# Editing an antibody Fv against a RelE/ParE family toxin

The target was a type II toxin-antitoxin system RelE/ParE family toxin from Paraburkholderia.

Target sequence: MLSIAAERYVDAIVDFCMSLQTFAARGVAREDLLPGLRITHFRKRAIIAYLLDDETVSIVGVFFGGHDYETALGSEEG

Starting Fv, numbered sequentially along each of its heavy and light chains: VH: EVQLVESGGGLVQPGGSLRLSCAASGFDFNNNLVTWVRQAPGKGLEWIGYIYGADGNTYYASWAKSRSTISRDTSKNTVYLQMGSLRAEDMAVYYCARFDLDDMMGLDAWGQGTTVTVSS VL: AIRMTQSPSSFSASTGDRVTITCQASESVGFRVSWYQQKPGKAPKLLIYYADDLESGVPSRFSGSGSGTDFTLTISSLQPEDFATYYCAQRESSTRLETVFGGGTKVEIK

A model of the two together, with the target as the first chain:
């Protein structure tokens, strides 16, 4: 069923994002887009943009299927 | 092309200690958990703990934390397991395995294992 | 800690049989279950992750199902190379990633 497969994939993304809480030193820093921004990939399909503060990981966006996340993030007060 | 190779097994005395090595290649050490799992003769798999390659932080099964230390040497791409106060029940094949944090699939690459025998 | 109870502990089967192995978690683990195959003298090999996704290179006769507490590994038509011991495993939490294995199921010929 498409709904079951979609449910598992969303759960897997949430699971991945929760793991950033413990294992945040992943991804590539993109200070050029936003101060503190890091970009990582989940299973080569989803792009996870997050901010790493001293004690906090904040998810800024999840992007799929070749969406232009750089434009979306760079258009914010920059 | 991902490889993990354990070494350092052998015969130890009760009350002694072990120090095993896991030489890793073919993956970014920093994006992975390098994990130790053991298997006593005729028994199932028993998770011991891991080390996060990026920062060196460790996490252990509750039974293992008082006697075990997992560490790394990033210059050698090698992870170590030290365990003290060995007993007969510590006789096992010790495996290292990789958990890829980008995929979160599980332990998707394993070494061949190294055998620790506790005499008497 | 969340326990994994795997059944049966062993059974005999013939080539061509449909084989079903079950695993039960003491509390809900969502989809965070994987399945491993281990042949005598060899390291375990990951077959299934996230309950029903096949690892690369795993034959399509293997399938997984389940969520929450009840999980199943199915081999649709057992081949000679499938006689092995199978382990389920769960990840306790997304932030700690501790792995807890089931007791194993030995699939024997005959």
């Amino acid at each position: 069923m498409l709904s079951i497969a979609a449910e598992r994939y969303v759960d897997a993304i949430v699971d991945f994002c929760m793991s950033l809480q413990t294992f945040a030193a992943r991804g590539v820093a993109r200070e050029d887009l936003l101060p503190g921004l890091r970009i990582t990939h989940f299973r080569k399909r989803a792009i996870i943009a997050y901010l790493l503060d001293d004690e906090t990981v904040s998810i800024v966006g999840v992007f799929f299927g070749g969406h232009d996340y750089e434009t979306a993030l760079g258009s914010e007060e920059g | 092309e991902v490889q993990l190779v354990e070494s350092g097994g052998g015969l130890v005395q009760p009350g002694g200690s072990l120090r095993l090595s896991c030489a890793a290649s073919g993956f970014d050490f920093n994006n992975n958990l390098v994990t130790w799992v053991r298997q006593a003769p005729g028994k199932g798999l028993e998770w011991i703990g891991y080390i996060y390659g990026a920062d060196g932080n460790t996490y252990y099964a509750s039974w293992a934390k008082s006697r075990s230390t997992i560490s790394r040497d990033t210059s050698k791409n090698t992870v170590y397991l030290q365990m003290g106060s060995l007993r007969a029940e510590d006789m096992a094949v010790y495996y290292c395995a990789r958990f890829d944090l980008d995929d979160m699939m599980g332990l998707d690459a394993w070494g061949q294992g190294t055998t620790v025998t506790v005499s008497s | 800690a969340i326990r994994m109870t795997q059944s049966p502990s062993s059974f005999s089967a013939s080539t061509g049989d449909r084989v079903t192995i079950t695993c039960q978690a003491s509390e809900s683990v969502g989809f965070r279950v994987s399945w491993y195959q281990q042949k005598p003298g060899k390291a375990p090999k990951l077959l299934i992750y996230y309950a029903d996704d096949l690892e690369s290179g795993v034959p399509s006769r293997f399938s997984g199902s389940g969520s929450g507490t009840d999980f199943t590994l199915t081999i649709s038509s057992l081949q000679p190379e499938d006689f092995a011991t199978y382990y389920c495993a769960q990840r306790e939490s997304s932030t700690r990633l501790e792995t807890v294995f089931g007791g194993g199921t030995k699939v024997e010929i005959k």

All structures and effects on binding were computed rather than measured.

## Heavy D102E + light D52E + light D53Y

With these edits in place, the starting design was predicted to be the better binder and remained the incumbent. Light Glu52 kept the salt bridge to target Arg8, and heavy Glu102 kept the backbone hydrogen bond to target Arg43. Light Tyr53 lay against both arginines but gave up the salt bridge from Asp53 to target Arg8, a possible cause of the loss.

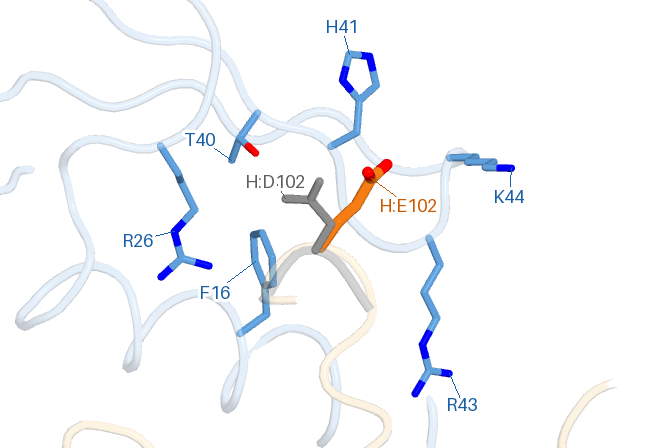
Heavy D102E near target Phe16, Arg26, His41 and Arg43, with the old side chain gray, the new one orange and target residues blue. Throughout, dashed lines are the polar contacts of just the one model drawn; the description keeps to bonds found in a majority of the models.

## Heavy Y52I + light F31L + light R96H

The predicted result for this mutant was a large loss of binding. Heavy Tyr52 had touched target Phe23 and hydrogen-bonded to its backbone, light Phe31 had covered target Arg8 and Asp11, and light Arg96 had lacked a regular partner. The mutant could not be placed reliably, so the cost of removing two aromatic rings could only be inferred.

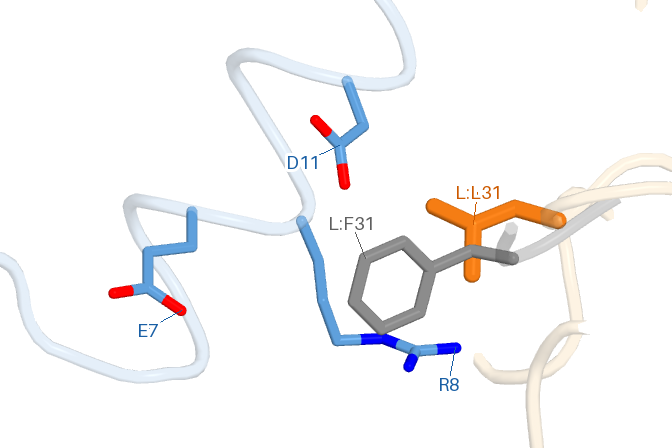
Light F31L beside target Glu7, Arg8 and Asp11.

## Heavy L33Q + light R32Q

Applied to the incumbent, these edits yielded a looser predicted binder, with no dependable binding geometry. Heavy Leu33 had rested on target Phe23, whereas light Arg32 had only grazed target Asp15. A polar amide may have suited the phenyl ring poorly, and the other edit removed a positive charge near an acid.

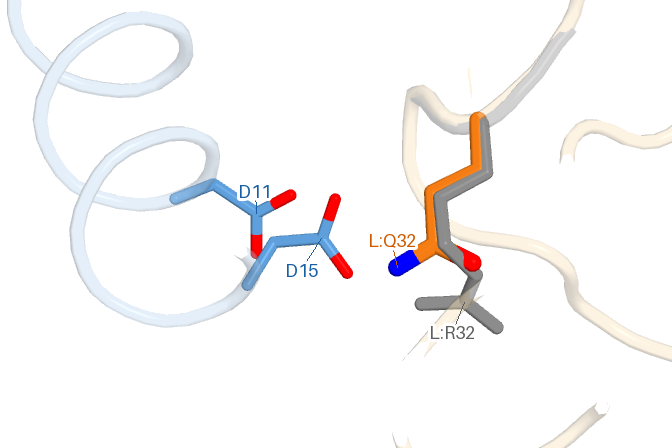
Light R32Q, laid onto the earlier design's pose, near target Asp11 and Asp15.

## Light Y50G + light D52E

These two CDR-L2 edits strengthened predicted binding, and the mutant became the incumbent. Light Tyr50 had hydrogen-bonded to target Asp11 and lain along the helix at Asp11, Ala12 and Asp15. Glycine surrendered those contacts but made a backbone hydrogen bond to target Arg8, while light Glu52 preserved the salt bridge. Removing the ring may have let the loop and its longer acid settle around that arginine.

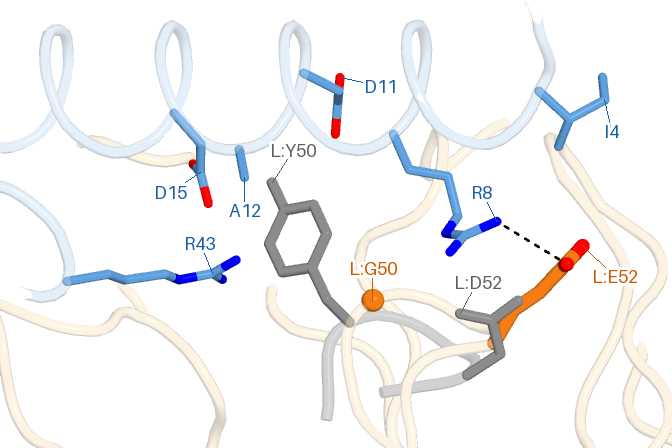
Light Y50G + light D52E beside target Arg8, Asp11, Ala12 and Asp15.

## Heavy L33A + heavy Y52E + heavy M104G

The binder bearing these edits was predicted to stick far worse than the incumbent. Heavy Leu33 and Tyr52 had both met target Phe23, and heavy Met104 had fitted against target Asp15, Phe16, Ser19 and Phe42. No trustworthy pose emerged, plausibly because two hydrophobic patches were stripped at once.

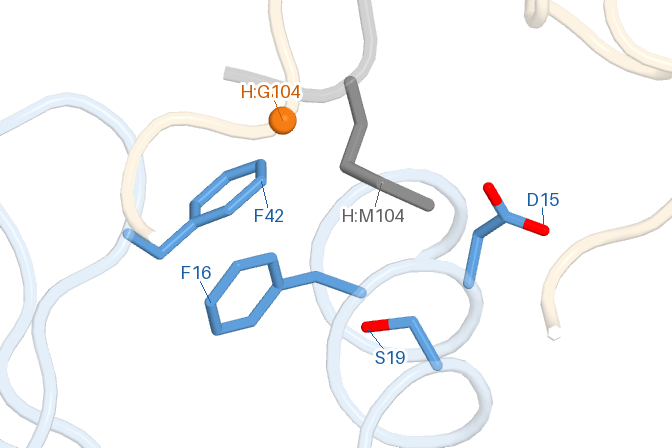
Heavy M104G among target Asp15, Phe16, Ser19 and Phe42.

## Heavy N31S + heavy A54G + heavy D103Q

Once these edits were made, the incumbent was outperformed in predicted binding, and all three were carried forward. Heavy Ser31 and Gly54 remained marginal to the interface, and heavy Gln103 met target Arg43 as the aspartate had. The gains appeared next door: heavy Asp102 formed a salt bridge with target Arg26, and the heavy Met104 backbone bonded to target Arg43. Neutralizing one of two adjacent acids may have helped position the loop.

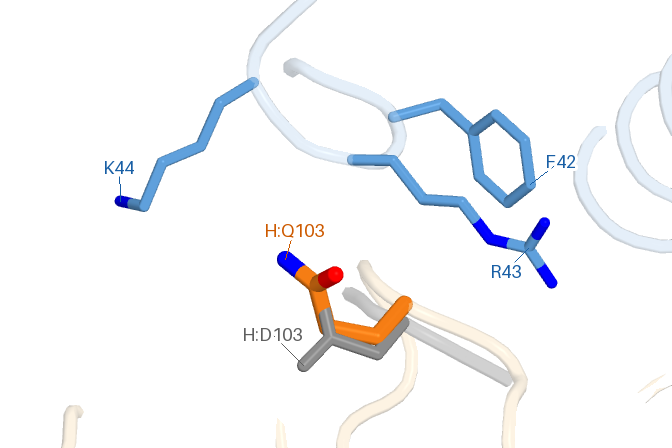
Heavy D103Q beside target Phe42, Arg43 and Lys44.

## Heavy S31G + light F31N

The computed verdict on this pair was a loss of binding. Light Asn31 only brushed target Arg8 and Asp11, where phenylalanine had lain closely, and light Gly50 lost its bond to target Arg8. Heavy Gly31 gave up a faint contact with target Arg26. A small amide probably could not replace the broad face of the ring.

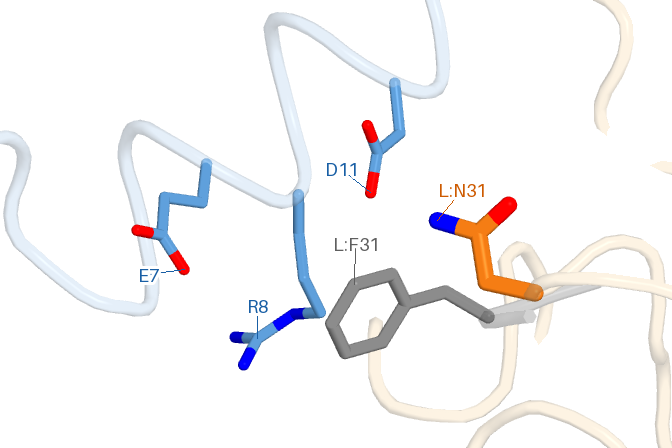
Light F31N near target Glu7, Arg8 and Asp11.

## Heavy Y50D + heavy D102T + light Y49R

These edits yielded a far looser predicted binder, in a shifted pose. Heavy Asp50 lost the tyrosine's contact with target Phe23, and light Arg49 lost contact with target Arg43. Heavy Thr102 touched target Gly27, abandoning the aspartate's salt bridge to target Arg26 and hydrogen bonds to Thr40 and Arg43. Several anchors apparently failed together.

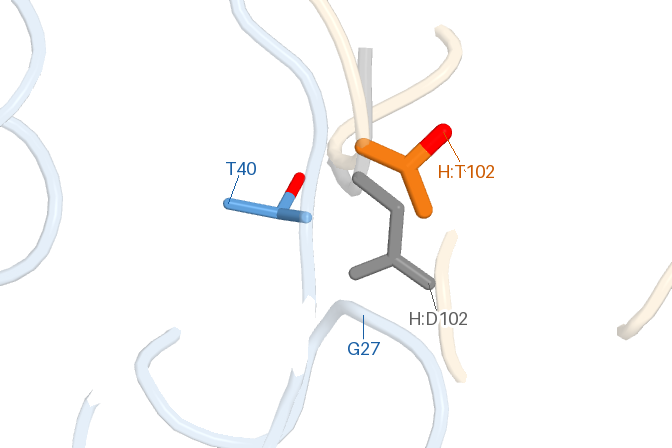
Heavy D102T near target Gly27 and Thr40, with the old binder laid onto the new pose.

## Light Y49D + light D53S + light S94Q

This light-chain combination weakened predicted binding. Light Asp49 no longer reached target Arg43, and light Ser53 could not sustain the salt bridge to target Arg8. Light Ser94 had nestled against target Asp15, Met18 and Ser19, but the larger glutamine merely skimmed Met18. Each edit lost something, so none could be singled out.

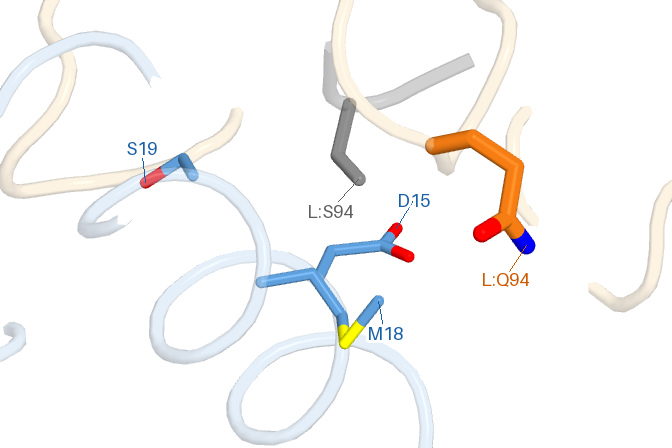
Light S94Q beside target Asp15, Met18 and Ser19.

## Light S93P + light L97F + light E98P

The binder carrying these edits was predicted to stick better than the incumbent and replaced it. Light Leu97 had touched only target Phe23, whereas phenylalanine also reached target Asp15 and Ser19. Neither proline held a steady contact, although both may have stiffened CDR-L3 around the larger ring. Elsewhere, heavy Asn30 gained target Ala25, while heavy Leu101 lost its backbone bond to target Arg26.

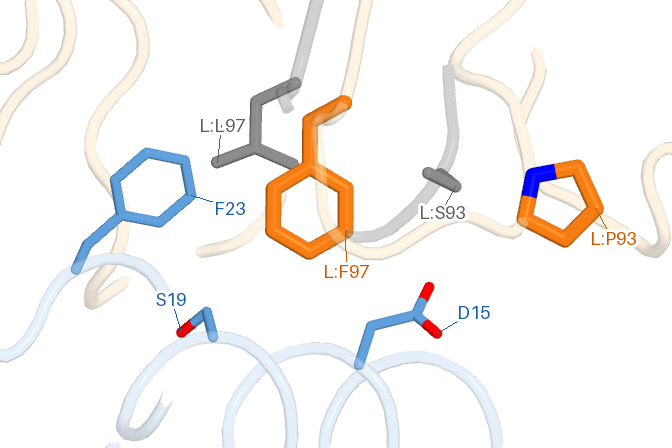
Light L97F + light S93P with target Asp15, Ser19 and Phe23.

## Heavy D102E + light F31L

Against this mutant, the incumbent was by far the better predicted binder. Heavy Glu102 retained the backbone bond to target Arg43 but lost target Phe16 and the salt bridge to Arg26, suggesting that length mattered as well as charge. Light Leu31 touched only target Arg8, where the ring had also spanned Ile4 and Glu7.

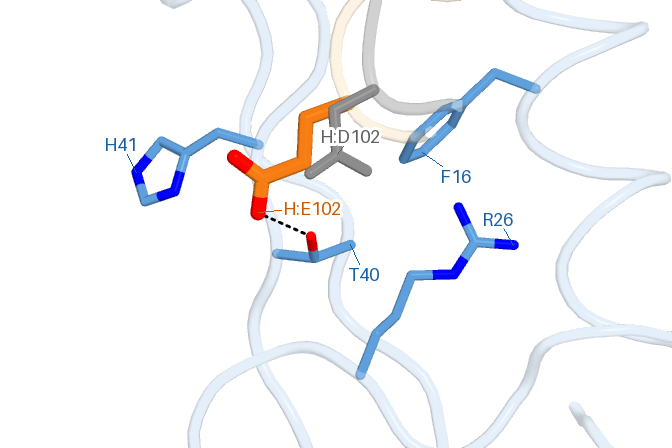
Heavy D102E among target Phe16, Arg26, Thr40 and His41.

## Light G50Y + light E52D + light F97L

The prediction for these three reversions was a loss of binding. Light Tyr50 again lay on target Asp11 and Ala12, and light Asp52 still paired with target Arg8, but light Leu97 withdrew from target Asp15 and Ser19. The tyrosine's extra contacts thus did not add up to a better design.

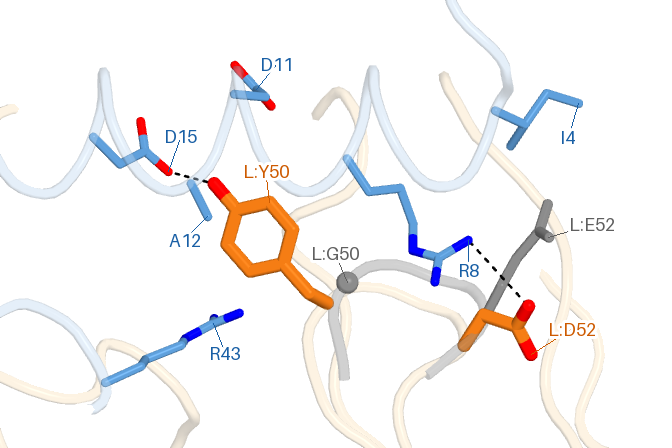
Light G50Y + light E52D near target Arg8, Asp11, Ala12 and Asp15.

## Heavy Q103D + heavy M105G + light E52D

Introduced together, these edits gave a looser modelled binder. Heavy Asp103 kept its backbone bond to target Arg43 but no longer lay against it, heavy Gly105 lost a glancing contact there, and heavy Met104 lost its bond to the same residue. With light Asp52 still bridging to target Arg8, a poorer fit along the target strand was one plausible explanation.

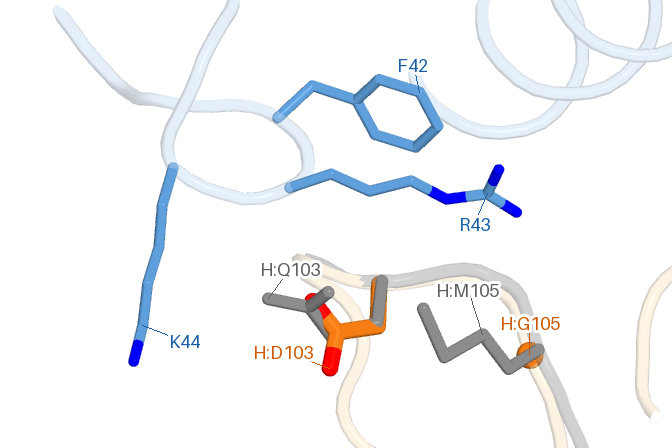
Heavy Q103D + heavy M105G beside target Phe42, Arg43 and Lys44.

## Light Y49M + light D53N

These edits, in the framework and CDR-L2, weakened computed binding. Light Tyr49 had only grazed target Arg43, so methionine forfeited little visible contact. Light Asn53 resembled aspartate in shape but lost the salt bridge to target Arg8, pointing to charge as the likely requirement.

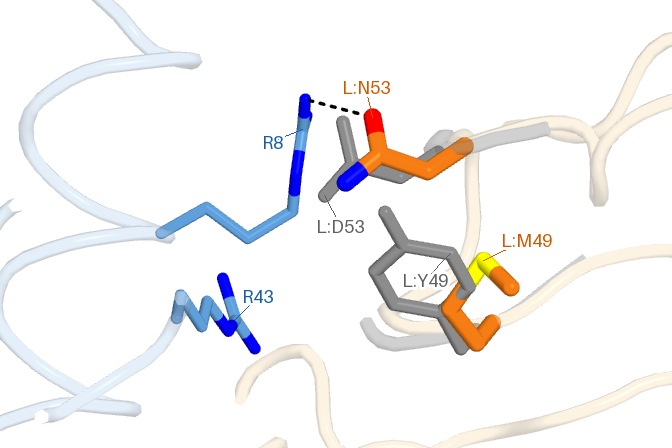
Light D53N + light Y49M near target Arg8 and Arg43.

## Heavy Y52F + light E52D

The binder bearing this pair was expected to stick worse than the incumbent. Heavy Phe52 stayed against target Phe23 and Ala25 and reached Arg26, but without the hydroxyl it lost both hydrogen bonds to the target backbone. That probably mattered, although light Asp52 may have contributed despite keeping its salt bridge.

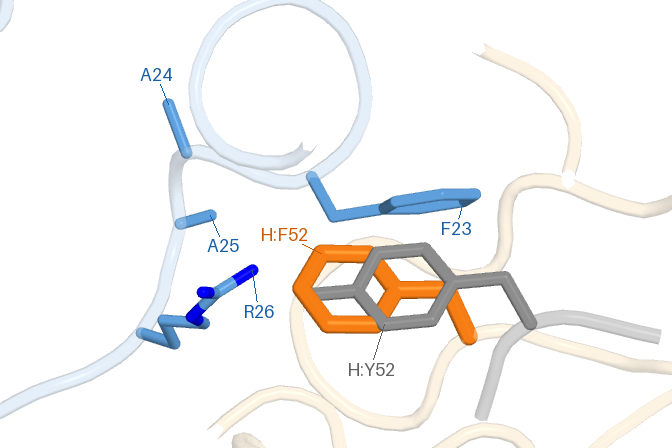
Heavy Y52F beside target Phe23, Ala24, Ala25 and Arg26.

## Heavy M105L + light G50Q + light F97M

With these edits, the incumbent was roughly matched in predicted binding, and it was retained. Light Gln50 hydrogen-bonded to target Asp11 and the backbone of Arg8, while light Met97 lost the ring's contacts with target Asp15, Ser19 and Phe23. Heavy Leu105 remained peripheral. The gains and losses may have cancelled.

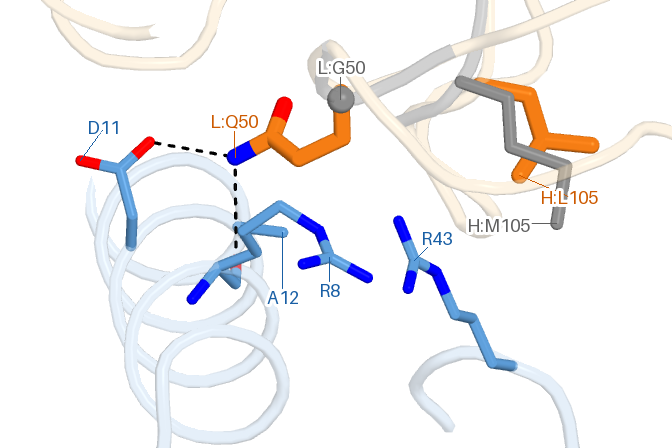
Light G50Q + heavy M105L with target Arg8, Asp11, Ala12 and Arg43.

## Heavy Y50F + heavy Y52R + light D53T

The computed result for this mutant was a large loss of binding. Heavy Phe50 failed to hold target Phe23 despite keeping a ring. Heavy Arg52 still touched that residue but lost the tyrosine's bonds to the loop backbone. Light Thr53 gave up the salt bridge to target Arg8, and the one between light Arg32 and target Asp15 also disappeared.

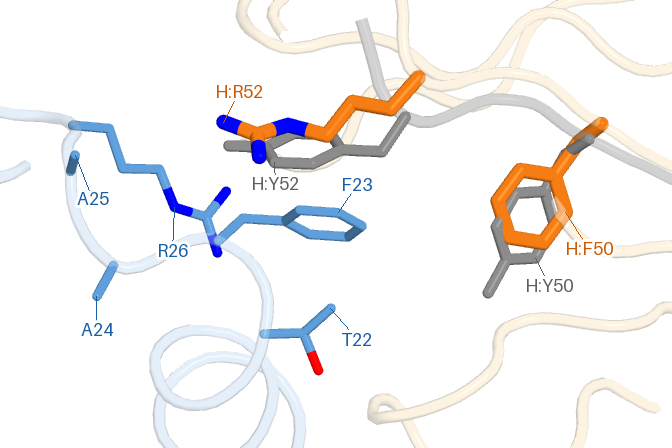
Heavy Y52R + heavy Y50F beside target Thr22 through Arg26.

## Heavy N30D + heavy Y50D + light R32S

Applied to the incumbent, these edits produced a far looser predicted binder. Heavy Asp30 barely reached target Ala25, and heavy Asp50 lost target Phe23, whose nonpolar ring was probably a poor neighbor for a carboxylate. Light Ser32 offered target Asp15 only a hydrogen bond in place of a salt bridge.

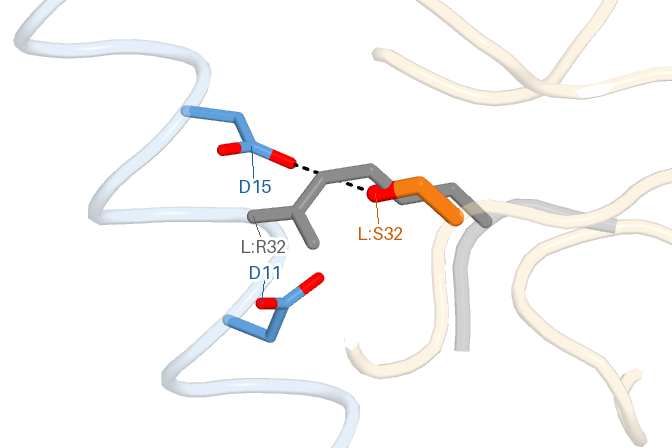
Light R32S near target Asp11 and Asp15.

## The final design and the target's preferences

The best design carried heavy N31S + A54G + D103Q and light Y50G + D52E + S93P + L97F + E98P. It was predicted to bind far better than the start, with moderate confidence in its modelled interface.

Final sequence: VH: EVQLVESGGGLVQPGGSLRLSCAASGFDFNSNLVTWVRQAPGKGLEWIGYIYGGDGNTYYASWAKSRSTISRDTSKNTVYLQMGSLRAEDMAVYYCARFDLDQMMGLDAWGQGTTVTVSS VL: AIRMTQSPSSFSASTGDRVTITCQASESVGFRVSWYQQKPGKAPKLLIYGAEDLESGVPSRFSGSGSGTDFTLTISSLQPEDFATYYCAQREPSTRFPTVFGGGTKVEIK

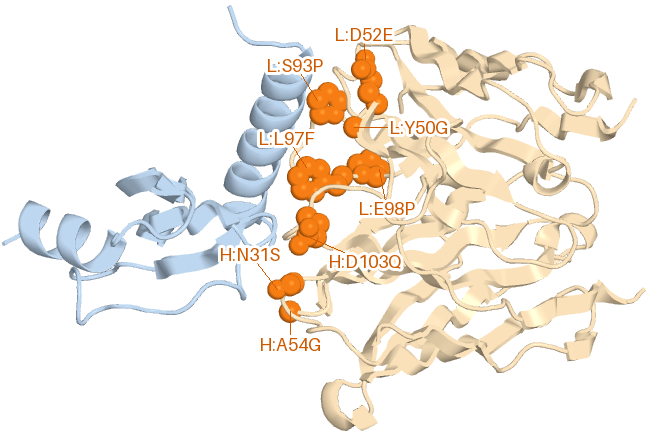
The whole final complex, with the target pale blue, the binder pale orange and side chains that differ from the start as orange spheres.

Because edits always came in groups, preferences at single positions remained inferences. Around target Phe23, the predictions favored a hydrophobic enclosure of heavy Leu33, Tyr50, Tyr52 and Leu101, with heavy Tyr52 also bonding to the loop backbone. Light Phe97 extended this surface toward the helix, although methionine was tolerated in one combination.

Along the target helix, the predictions favored acids at light 52 and 53 facing target Arg8, best as glutamate and aspartate respectively, and an aromatic ring at light 31. Light Arg32 and Arg91 complemented target Asp15, while light 50 needed no large side chain. In CDR-H3, they favored the short acid of heavy Asp102 for target Arg26, neutral heavy Gln103 beside target Arg43, and hydrophobic heavy Met104 against target Phe16 and Phe42.

The changes to avoid, by these predictions, were placing charged or small polar side chains in the enclosure around target Phe23, removing the charge at light 53, and replacing the ring at light 31. Even conservative exchanges, such as tyrosine to phenylalanine at heavy 50 or 52 and aspartate to glutamate at heavy 102, appeared only in mutants with weaker predicted binding.